# Antibody Fv design against a Massilia NF038129 family PEP-CTERM protein

Target, an NF038129 family PEP-CTERM protein from Massilia (possibly a single domain): MFDIKKIITKALLAVTFALGATAAWAGPSYHVAFDTSKFAGADGAMYFGFNSKKAATTAFAQVSNFSAGFEEEVIRGGSVFGDIPGAVIFSNSGEDNYLLQAVKLGGLLSFDVQFSGDFETFPGAMGALFGVALVDLSSNEYFGHDGNLVEFLLQPPNGNGDPSTTTIDTPTRIVTVTINAVPEPSDLLLVMTGLGLVALVRRRSNKAAH

Starting Fv, numbered sequentially along each chain: VH: EVQLVESGGGLVQPGGSLRLSCAASEFTFSKSALSWVRQAPGKGLEWVSVINYRGKAFYADSVKGRFTISRDNSKNTLYLQMNSLRAEDTGVYYCARNNPFRFDYWGQGTLVTVSS VL: DIQMTQSPSSLSASVGDRVTITCQASQDIGRQVNWYQQKPGKAPKLLIFDAELEKTGVPSRFSASGSGTDFTFTISSLQPEDIATYYCHQRNGSSSTFGQGTRLEIK

A model of the two together, with the target as the first chain:
């Protein structure tokens, strides 16, 4: 059966690594806000897509903390788990992963998004893209821009010592993206962050630790 | 897996009418947008019409006023009523499901021939 | 309406050749381009969406790239089963436009 000493050791190592890598593993959380004031009275939906090339390393997009104004789901496809207003998790493992959610236009619509998965630490050539658009449900046209209003391009480490990156594109002023404040580590978290940084350096990959 | 099966194609004279059907399965039909796309013999693809999940319809200019797209969510069936048919309407008609920006699943098509 | 100009209209190539097909939009459409394969006598099949993303199960020899107005589709090493007509496609709201197609044949 299980050795209690081994179980306790594994739990302590997991907690130590989780605390030290909390800043590294739980990369920044982004606050995404849409000023829809120009579209008041229109019948709209928000489209979320999270897709990658077939050879891409595994990635997840967790979307949460939805503002007021998110209404019923219209349709989803692929690897999309959970429901608004709860957290919704997209995986790039599916074949065309998306959610179309009805929204009330005219005010501020917002959510938080956080990315995780193997792309942060394992080298690869292929990225994943999280894109968000506004669609007029009556005409099926885009609001504000022909295409996504915000895109997050997740790139894994490239094997040449370059870390993973998240590139953000907002082609219009309708969308603002801010990084949510990350609490400063306590003395204990500084030790855990240091241990996480050592692990990241050993792999020669990943974002800088906090 | 998503399935779309078209039927109702055939031979019709100019000025005639024909009704196409597309039976759908393996997805939530009532929450999907669906299109008709046609292909004249030896020619490229031409979008014909779309109906959104709330039943609002849109048409290519070439068929506006002559064709009517509709859906019956209780039967998981998409329809295309084609009136005042012309020789240029000849082709294979495909039913396709819209992910809002692309046609992710297609039926096998049904042939419509408009000939005197 | 957005026009999609595809070239060439037909192409003959040998097995193992690199094949390139181009598509030009009449205005900037970002990455809103899809590529379909239609084998003889069959329905179209979506291969690539959002300019460069391959559907699951698409062979690695297929790729695409581009943004704005200029888009390319490439088969890195042509195989006999790749005989088909290839279409680029854009969808802007209720409007949808295909390129005229590129008929690909093996020499």
């Amino acid at each position: 059966m299980f050795d209690i000493k081994k179980i306790i050791t594994k739990a302590l190592l997991a907690v130590t690594f989780a605390l030290g890598a909390t800043a590294a593993w739980a990369g920044p959380s982004y606050h995404v806000a849409f000023d829809t004031s120009k579209f008041a009275g229109a019948d709209g939906a928000m489209y979320f897509g999270f897709n990658s090339k077939k050879a891409a390393t595994t990635a997840f997009a967790q979307v949460s903390n939805f503002s007021a104004g998110f209404e019923e789901e219209v349709i989803r496809g692929g690897s999309v788990f959970g429901d608004i207003p709860g957290a919704v998790i997209f995986s790039n493992s599916g074949e065309d992963n998306y959610l179309l959610q009805a929204v009330k236009l005219g005010g501020l619509l917002s959510f938080d998004v956080q990315f995780s998965g193997d792309f942060e630490t394992f080298p690869g050539a292929m990225g994943a893209l999280f894109g968000v658009a506004l669609v007029d449900l009556s005409s099926n046209e885009y609001f504000g821009h022909d295409g996504n209003l915000v895109e997050f391009l997740l790139q894994p480490p490239n094997g040449n010592g370059d870390p993973s990156t998240t590139t953000i594109d907002t082609p219009t002023r309708i969308v603002t993206v801010t990084i949510n404040a990350v609490p400063e580590p306590s003395d204990l978290l500084l030790v855990m962050t240091g241990l996480g940084l050592v692990a990241l350096v050993r792999r020669r990959s990943n974002k800088a630790a906090h | 897996e998503v399935q779309l099966v078209e039927s109702g194609g055939g031979l019709v004279q100019p000025g005639g009418s024909l009704r196409l059907s597309c039976a759908a399965s393996e997805f939530t039909f009532s929450k999907s947008a669906l299109s008709w796309v046609r292909q004249a013999p030896g020619k490229g693809l031409e979008w014909v019409s779309v109906i959104n999940y709330r039943g609002k319809a849109f048409y290519a200019d070439s068929v506006k006023g002559r064709f009517t797209i509709s859906r019956d969510n209780s039967k998981n069936t998409l329809y295309l009523q084609m009136n005042s048919l012309r020789a240029e309407d000849t082709g294979v008609y495909y039913c396709a499901r819209n992910n809002p920006f692309r046609f992710d699943y297609w039926g096998q098509g049904t042939l419509v021939t408009v000939s005197s | 309406d957005i026009q999609m100009t595809q070239s060439p209209s037909s192409l003959s190539a040998s097995v193992g050749d690199r094949v390139t097909i181009t598509c030009q939009a009449s205005q900037d459409i970002g990455r809103q381009v899809n590529w379909y394969q239609q084998k003889p006598g069959k329905a179209p099949k979506l291969l690539i969406f959002d300019a460069e993303l391959e559907k699951t199960g698409v062979p690695s020899r297929f790729s695409a790239s581009g943004s704005g107005t200029d888009f390319t589709f490439t088969i890195s090493s042509l195989q006999p089963e790749d005989i088909a007509t290839y279409y680029c496609h854009q969808r802007n709201g209720s409007s949808s436009t295909f390129g005229q197609g590129t008929r690909l044949e093996i020499k």

All structures and binding effects described here are computed predictions, not measurements.

## CDR-H2 and the light-chain loops

Variant 1 changes heavy phenylalanine 58 to isoleucine (CDR-H2) and light glutamine 32 to tyrosine (CDR-L1), and it scores level with the starting design, which remains the current lead. The smaller Ile58 keeps target Ser139 but lets go of Ser138. Light Tyr32 gives up glutamine's hydrogen bond to target Tyr142, instead lying against Asp146 and Gly147 and hydrogen bonding to Glu151 and the Asn148 backbone. Light Gly93 loses its backbone hydrogen bond to target Asn140, so gains and losses may cancel.

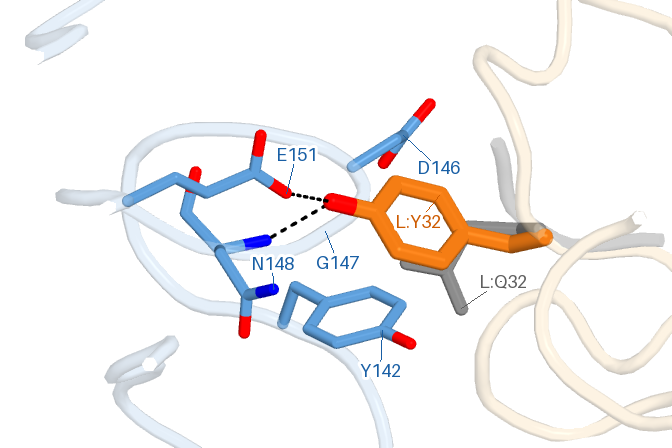
Light glutamine 32 to tyrosine, with the old side chain in gray, the new one in orange, and target Tyr142, Asp146, Gly147, Asn148 and Glu151 in blue. Only one of the repeated predictions is pictured each time, with dashes for its possible hydrogen bonds; the text goes by what most predictions agree on, which may be fewer bonds.

Variant 2, light leucine 53 to glycine (CDR-L2) with light serine 94 to proline (CDR-L3), ranks far lower. It yields no reliable binding pose, so only the old contacts offer clues. Leu53 rests against target Asn51, Ser52 and Lys53, which glycine has no side chain to cover. Ser94 forms a backbone hydrogen bond with target Ser139, and proline both restricts the backbone and lacks an amide hydrogen. Either mutation could be responsible.

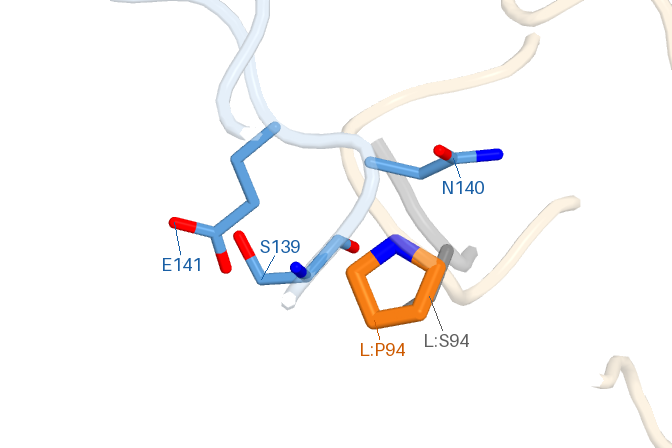
Light serine 94 to proline, with target Ser139, Asn140 and Glu141.

In variant 3, heavy tyrosine 53 to isoleucine (CDR-H2) and light lysine 55 to phenylalanine (CDR-L2) are predicted to be tolerated, leaving the lead unchanged. Isoleucine touches target Val74 and Leu137 just as tyrosine does, suggesting that this greasy patch needs no aromatic ring. Light Phe55 trades a salt bridge with target Glu95 for contact with Asp96.

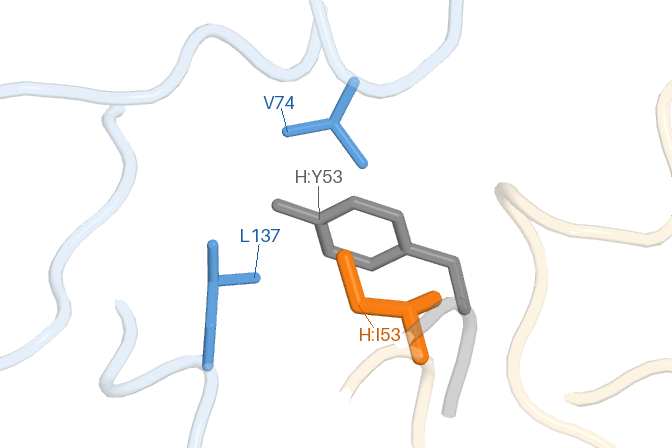
Heavy tyrosine 53 to isoleucine, with target Val74 and Leu137.

Variant 4 pairs heavy tyrosine 53 to leucine with light arginine 91 to lysine (CDR-L3) and ranks alongside the lead without replacing it. Heavy Leu53 holds target Leu137 but not Val74, and the shorter Lys91 only grazes target Asn140, which arginine lies against. New hydrogen bonds, from heavy Asn52 and light Thr56 to the backbones of target Ser138 and Glu95 respectively, may compensate.

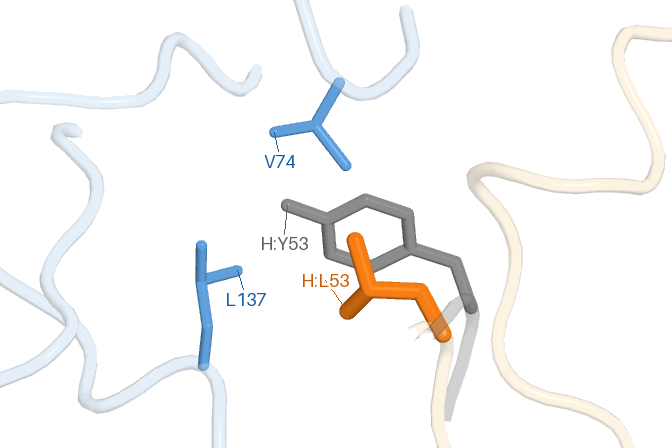
Heavy tyrosine 53 to leucine, with target Val74 and Leu137.

## The CDR3 loops and CDR-H2

With heavy phenylalanine 58 to tyrosine and heavy asparagine 99 to histidine (CDR-H3), variant 5 leaves the modelled interaction about as strong, and the lead stands. Tyr58 preserves the contacts with target Ser138 and Ser139. His99 stays against target Tyr98, adds contact with Tyr47, and moves its hydrogen bond from Asp96 to Tyr47. A polar ring seems to suit this tyrosine-lined surface as well as an amide does.

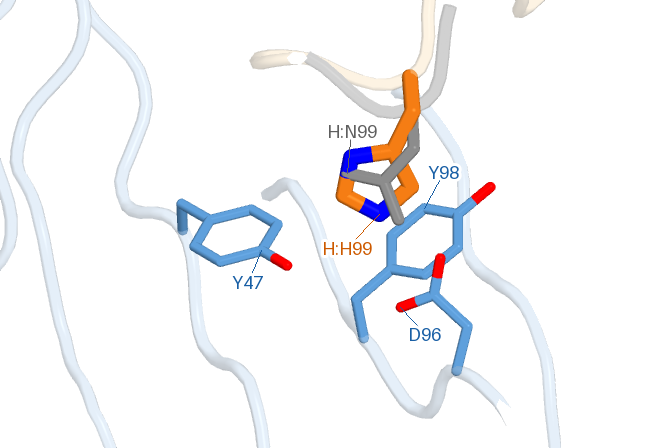
Heavy asparagine 99 to histidine, with target Tyr47, Asp96 and Tyr98.

Variant 6 carries light glycine 93 to isoleucine and light serine 94 to phenylalanine, both in CDR-L3, and scores below the lead. Backbone hydrogen bonds to target Asn140 and Ser139 give way to side-chain contacts, Ile93 with Asn140 and Phe94 with Glu141. Heavy Asn99 also loses its bond to target Asp96. Variants 1 and 5 lose the Gly93 bond at no net cost, so the likelier problem is hydrophobic bulk against a polar stretch.

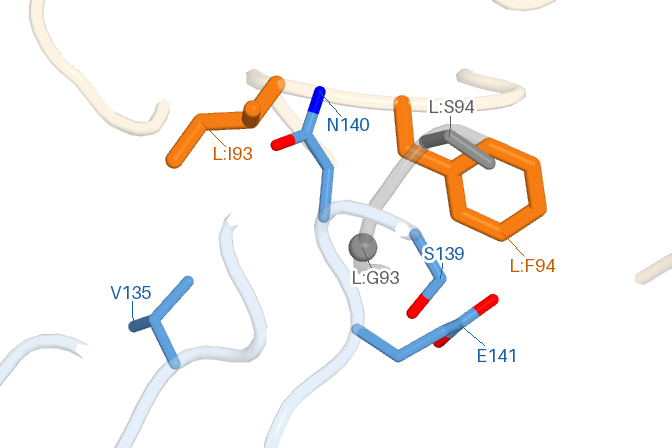
Light glycine 93 to isoleucine and serine 94 to phenylalanine, with the old binder overlaid on the new pose near target Val135, Ser139, Asn140 and Glu141.

Heavy asparagine 52 to aspartate (CDR-H2) and heavy asparagine 99 to glycine make up variant 7, in which the modelled interaction gets weaker. Asp52 loses the hydrogen bond to the target Leu137 backbone, perhaps because a carboxylate cannot donate to a carbonyl. Gly99 forfeits the bond to target Asp96 and most of the contact with Tyr98. Heavy Arg97 and Pro100 pick up Tyr98, apparently without making good the loss.

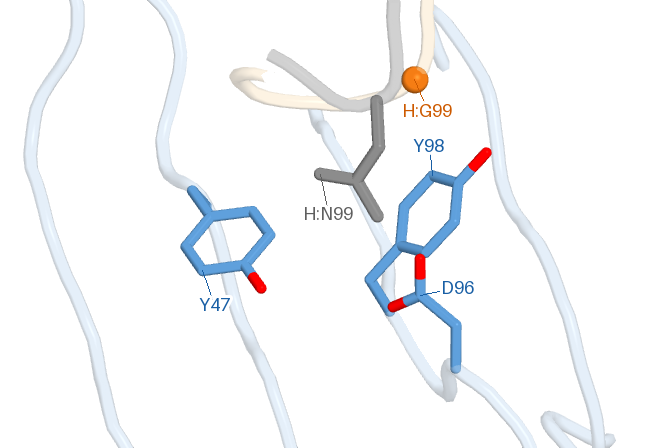
Heavy asparagine 99 to glycine, with target Tyr47, Asp96 and Tyr98.

## CDR-H1, the light framework and the CDR3 loops

Variant 8 combines heavy lysine 31 to arginine (CDR-H1) with light phenylalanine 49 to tryptophan (framework). It ranks far higher and becomes the current lead. Where lysine only brushes target Glu73, Val74 and Ile75, Arg31 settles against Val74 and Ile75, suggesting a gain in packing more than in charge pairing. Trp49 meets the same target Asn51 and Asp96 as phenylalanine, possibly covering them more fully. Nearby contacts rearrange too: heavy Phe58 reaches target Asn140, and heavy Phe101 moves from Val135 to Ala133. Neither mutation can be credited alone.

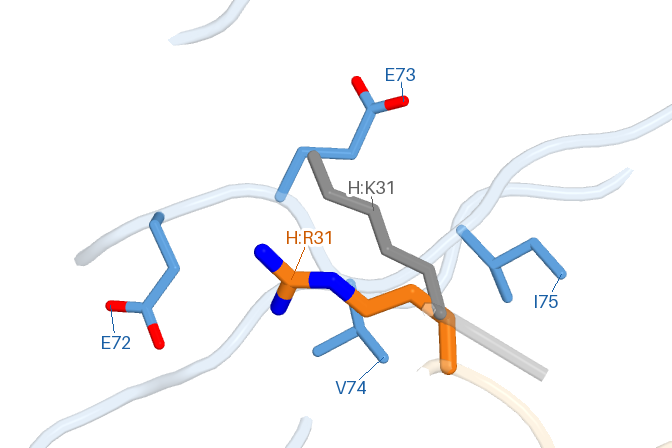
Heavy lysine 31 to arginine, with target Glu72, Glu73, Val74 and Ile75.

Variant 9, light tryptophan 49 to phenylalanine with light arginine 91 to lysine, is predicted to be damaging. Phe49 still meets target Asn51 and Asp96, but Lys91 loses the hydrogen bond that arginine makes to target Tyr142 in this lead. Heavy Arg31 also slips off target Ile75. Since Lys91 is tolerated in variant 4, the result hints that tryptophan matters, although Arg91 may simply count for more now.

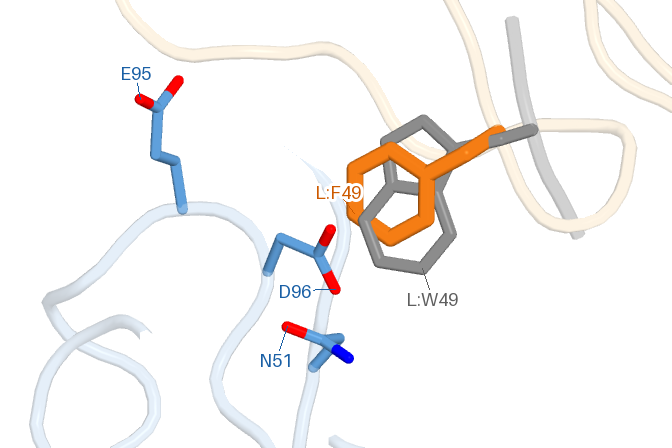
Light tryptophan 49 to phenylalanine, with target Asn51, Glu95 and Asp96.

Variant 10 changes heavy phenylalanine 101 to tyrosine (CDR-H3) and light glycine 93 to histidine, and it ranks lower. Tyr101 keeps target Tyr47 and Tyr142 but exchanges Ala133 for Val135, and its hydroxyl finds no hydrogen-bond partner on the target. His93 touches target Glu141 in place of glycine's backbone bond to Asn140. An unsatisfied hydroxyl or a crowded CDR-L3 could each explain the drop.

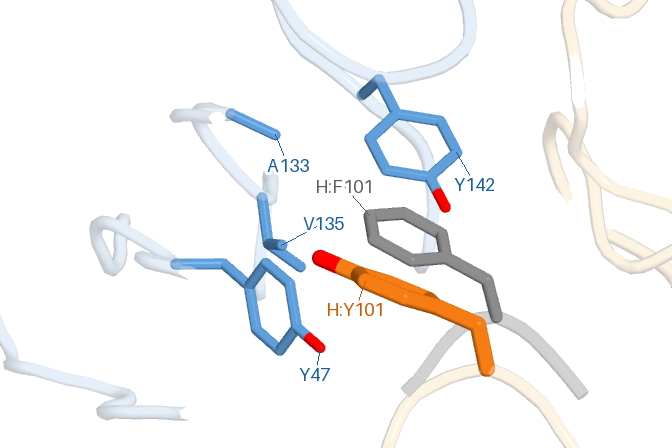
Heavy phenylalanine 101 to tyrosine, with target Tyr47, Ala133, Val135 and Tyr142.

In variant 11, heavy serine 32 to tyrosine (CDR-H1) accompanies heavy asparagine 98 to glutamate (CDR-H3). The modelled interaction gets stronger, and both mutations pass into the new lead. Serine hardly reaches target Ile75, whereas the tyrosine ring lies against this hydrophobic side chain. Heavy position 98 makes no lasting target contact before or after, so any effect there is probably indirect. Along CDR-H3, Asn99 switches its hydrogen bond from target Asp96 to Tyr98, Pro100 gains target Leu100, and Arg102 bonds to target Tyr47. The tyrosine is the more visible explanation, but it is not tested alone.

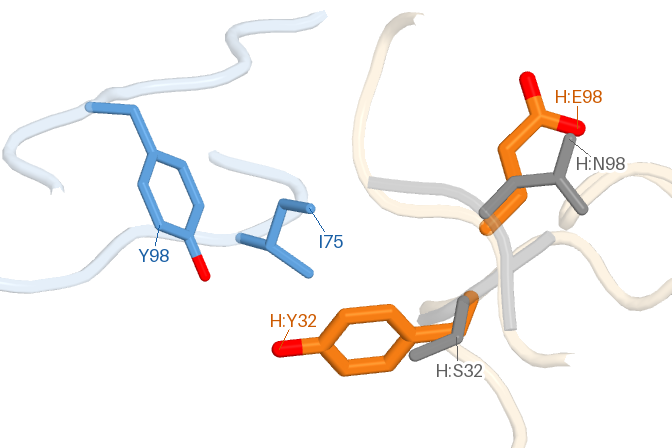
Heavy serine 32 to tyrosine and asparagine 98 to glutamate, with target Ile75 and Tyr98.

## CDR-H2 and CDR-L2

Variant 12, heavy lysine 56 to asparagine (CDR-H2) with light leucine 53 to phenylalanine, scores about even with the lead and is not carried forward. Asn56 hydrogen bonds to the target Leu137 backbone, which the lysine scarcely approaches. Light Phe53 keeps target Asn51 and Ser52 while swapping Lys53 for Leu129, so either large hydrophobe seems to serve here.

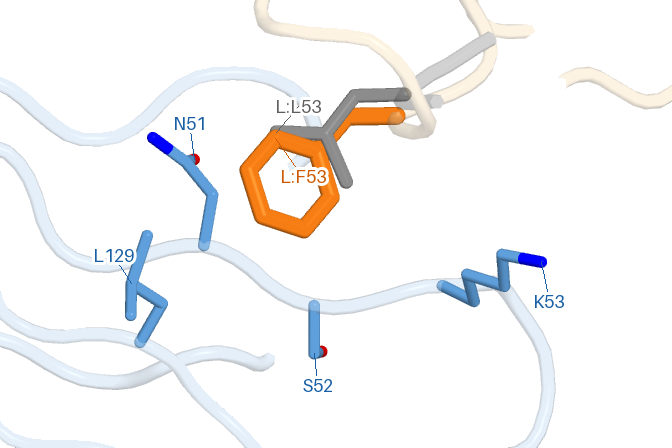
Light leucine 53 to phenylalanine, with target Asn51, Ser52, Lys53 and Leu129.

Heavy tyrosine 53 to valine and light glutamate 52 to valine (CDR-L2) give variant 13, which scores far below the lead. Heavy Val53 seems too short for target Val74 and Leu137, retaining only faint contact. Its neighbors suffer as well: heavy Arg54 loses its salt bridge with target Glu72, and heavy Phe58 leaves Ser138 and Asn140. Light Val52 still touches target Lys53 but offers no complementary charge, which may add to the cost.

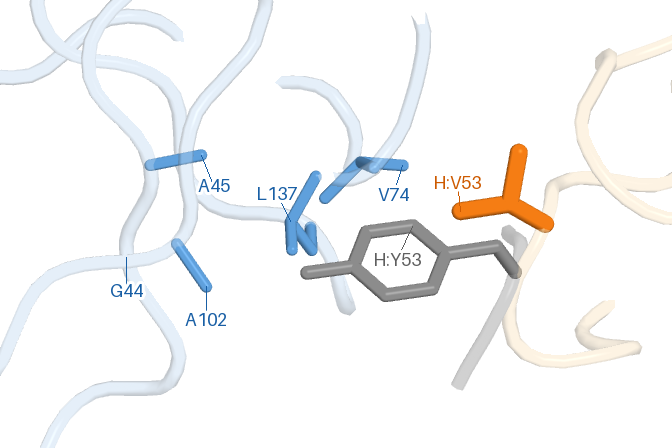
Heavy tyrosine 53 to valine, with target Gly44, Ala45, Val74, Ala102 and Leu137.

Variant 14 joins heavy tyrosine 53 to leucine with light leucine 53 to valine, and the modelled interaction gets weaker. Heavy Leu53 again keeps only target Leu137. Light Val53 abandons target Asn51, Ser52 and Lys53 and merely skims Leu129. The pose shifts, and heavy Arg54 and Phe58 lose the same contacts as in variant 13. Because heavy Leu53 is tolerated in variant 4, the shortened light side chain is the likelier cause, though that comparison involves an earlier lead.

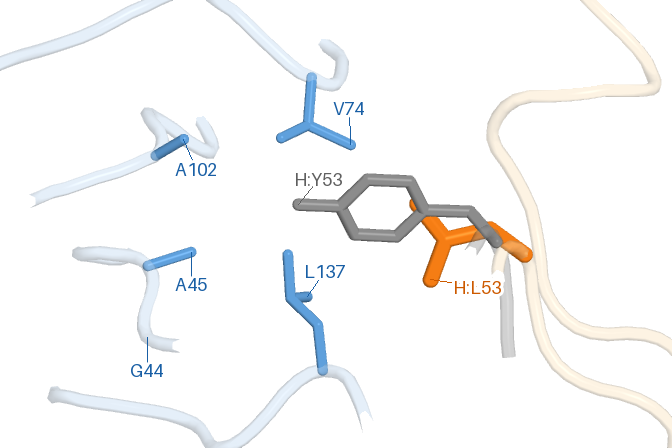
Heavy tyrosine 53 to leucine, with target Gly44, Ala45, Val74, Ala102 and Leu137.

Variant 15 makes two CDR-H2 mutations, heavy asparagine 52 to serine and heavy arginine 54 to lysine, and ranks lower. Ser52 keeps the hydrogen bond to the target Leu137 backbone and adds one to Ser138. Lys54 touches target Asp43, Leu137 and Ser138 but forms neither of arginine's salt bridges, to Asp43 and Glu72. That loss is the more plausible cause, since a broad guanidinium can span carboxylates more readily than a lysine amine.

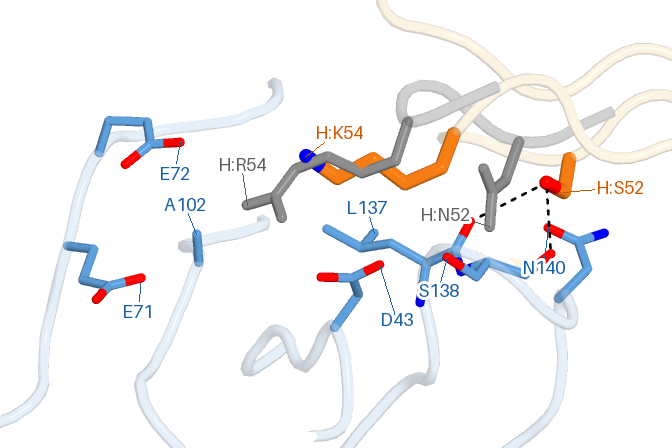
Heavy arginine 54 to lysine and asparagine 52 to serine, with target Asp43, Glu71, Glu72, Ala102, Leu137, Ser138 and Asn140.

## CDR-H3 and CDR-L3

Heavy proline 100 to methionine (CDR-H3) and light glycine 93 to lysine, in variant 16, are predicted to be damaging. Met100 keeps target Tyr47 but leaves Leu100 for Val135 and Tyr142. It appears to displace heavy Phe101, which loses Tyr47 and moves toward Asn140 and Glu141. Light Lys93 rests against target Glu141 without forming a salt bridge, where glycine makes only glancing contacts. Either the loss of proline's rigidity or the added bulk in CDR-L3 could be to blame.

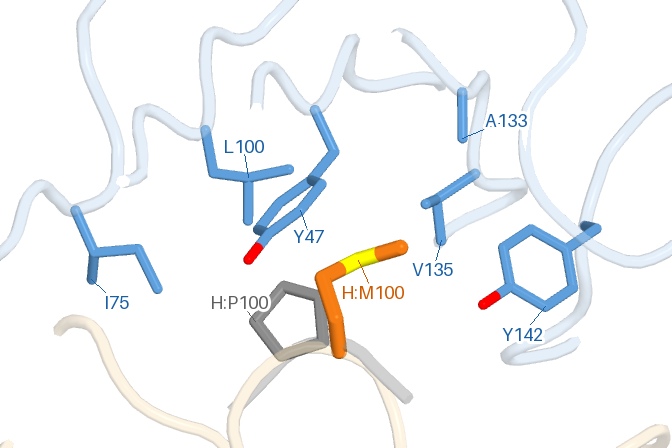
Heavy proline 100 to methionine, with target Tyr47, Ile75, Leu100, Ala133, Val135 and Tyr142.

## The resulting design

Variant 11 is the best design overall, ranking far higher than the start, with a confidently predicted interface. It carries heavy lysine 31 to arginine, serine 32 to tyrosine and asparagine 98 to glutamate, plus light phenylalanine 49 to tryptophan.

Its sequence: VH: EVQLVESGGGLVQPGGSLRLSCAASEFTFSRYALSWVRQAPGKGLEWVSVINYRGKAFYADSVKGRFTISRDNSKNTLYLQMNSLRAEDTGVYYCARENPFRFDYWGQGTLVTVSS VL: DIQMTQSPSSLSASVGDRVTITCQASQDIGRQVNWYQQKPGKAPKLLIWDAELEKTGVPSRFSASGSGTDFTFTISSLQPEDIATYYCHQRNGSSSTFGQGTRLEIK

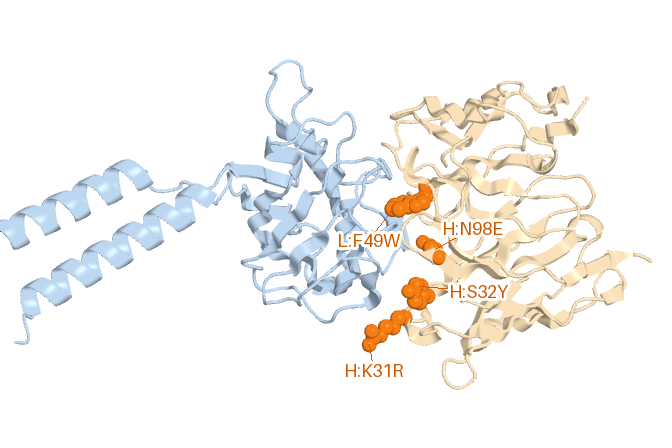
The whole final complex, with the target in pale blue, the binder in pale orange and the side chains that differ from the start as orange spheres.

## What the target wants

The predictions favor generous coverage of target Val74, Ile75 and Leu137, supplied by heavy Arg31, Tyr32 and Tyr53. Isoleucine or leucine can be tolerated at heavy 53. Beside them, heavy Arg54 pairs with target Asp43 and Glu72, and heavy Asn52 bonds to the Leu137 backbone. Target Tyr47, Tyr98, Leu100 and Tyr142 are served by CDR-H3, with asparagine or histidine at 99, proline at 100 and phenylalanine at 101, while heavy Arg102 pairs with target Asp96.

On the light chain, the models prefer tryptophan at 49 and leucine or phenylalanine at 53, both against target Asn51. They also support keeping light Glu52 beside target Lys53, Arg91 against target Asn140 and Tyr142, and small residues at light 93 and 94.

Because every variant pairs two mutations, individual preferences remain inferences. The predictions argue against valine at heavy 53, glycine or valine at light 53, glycine at heavy 99, aspartate at heavy 52 and lysine at heavy 54. They also discourage proline at light 94 and added bulk where CDR-L3 meets target Ser139, Asn140 and Glu141.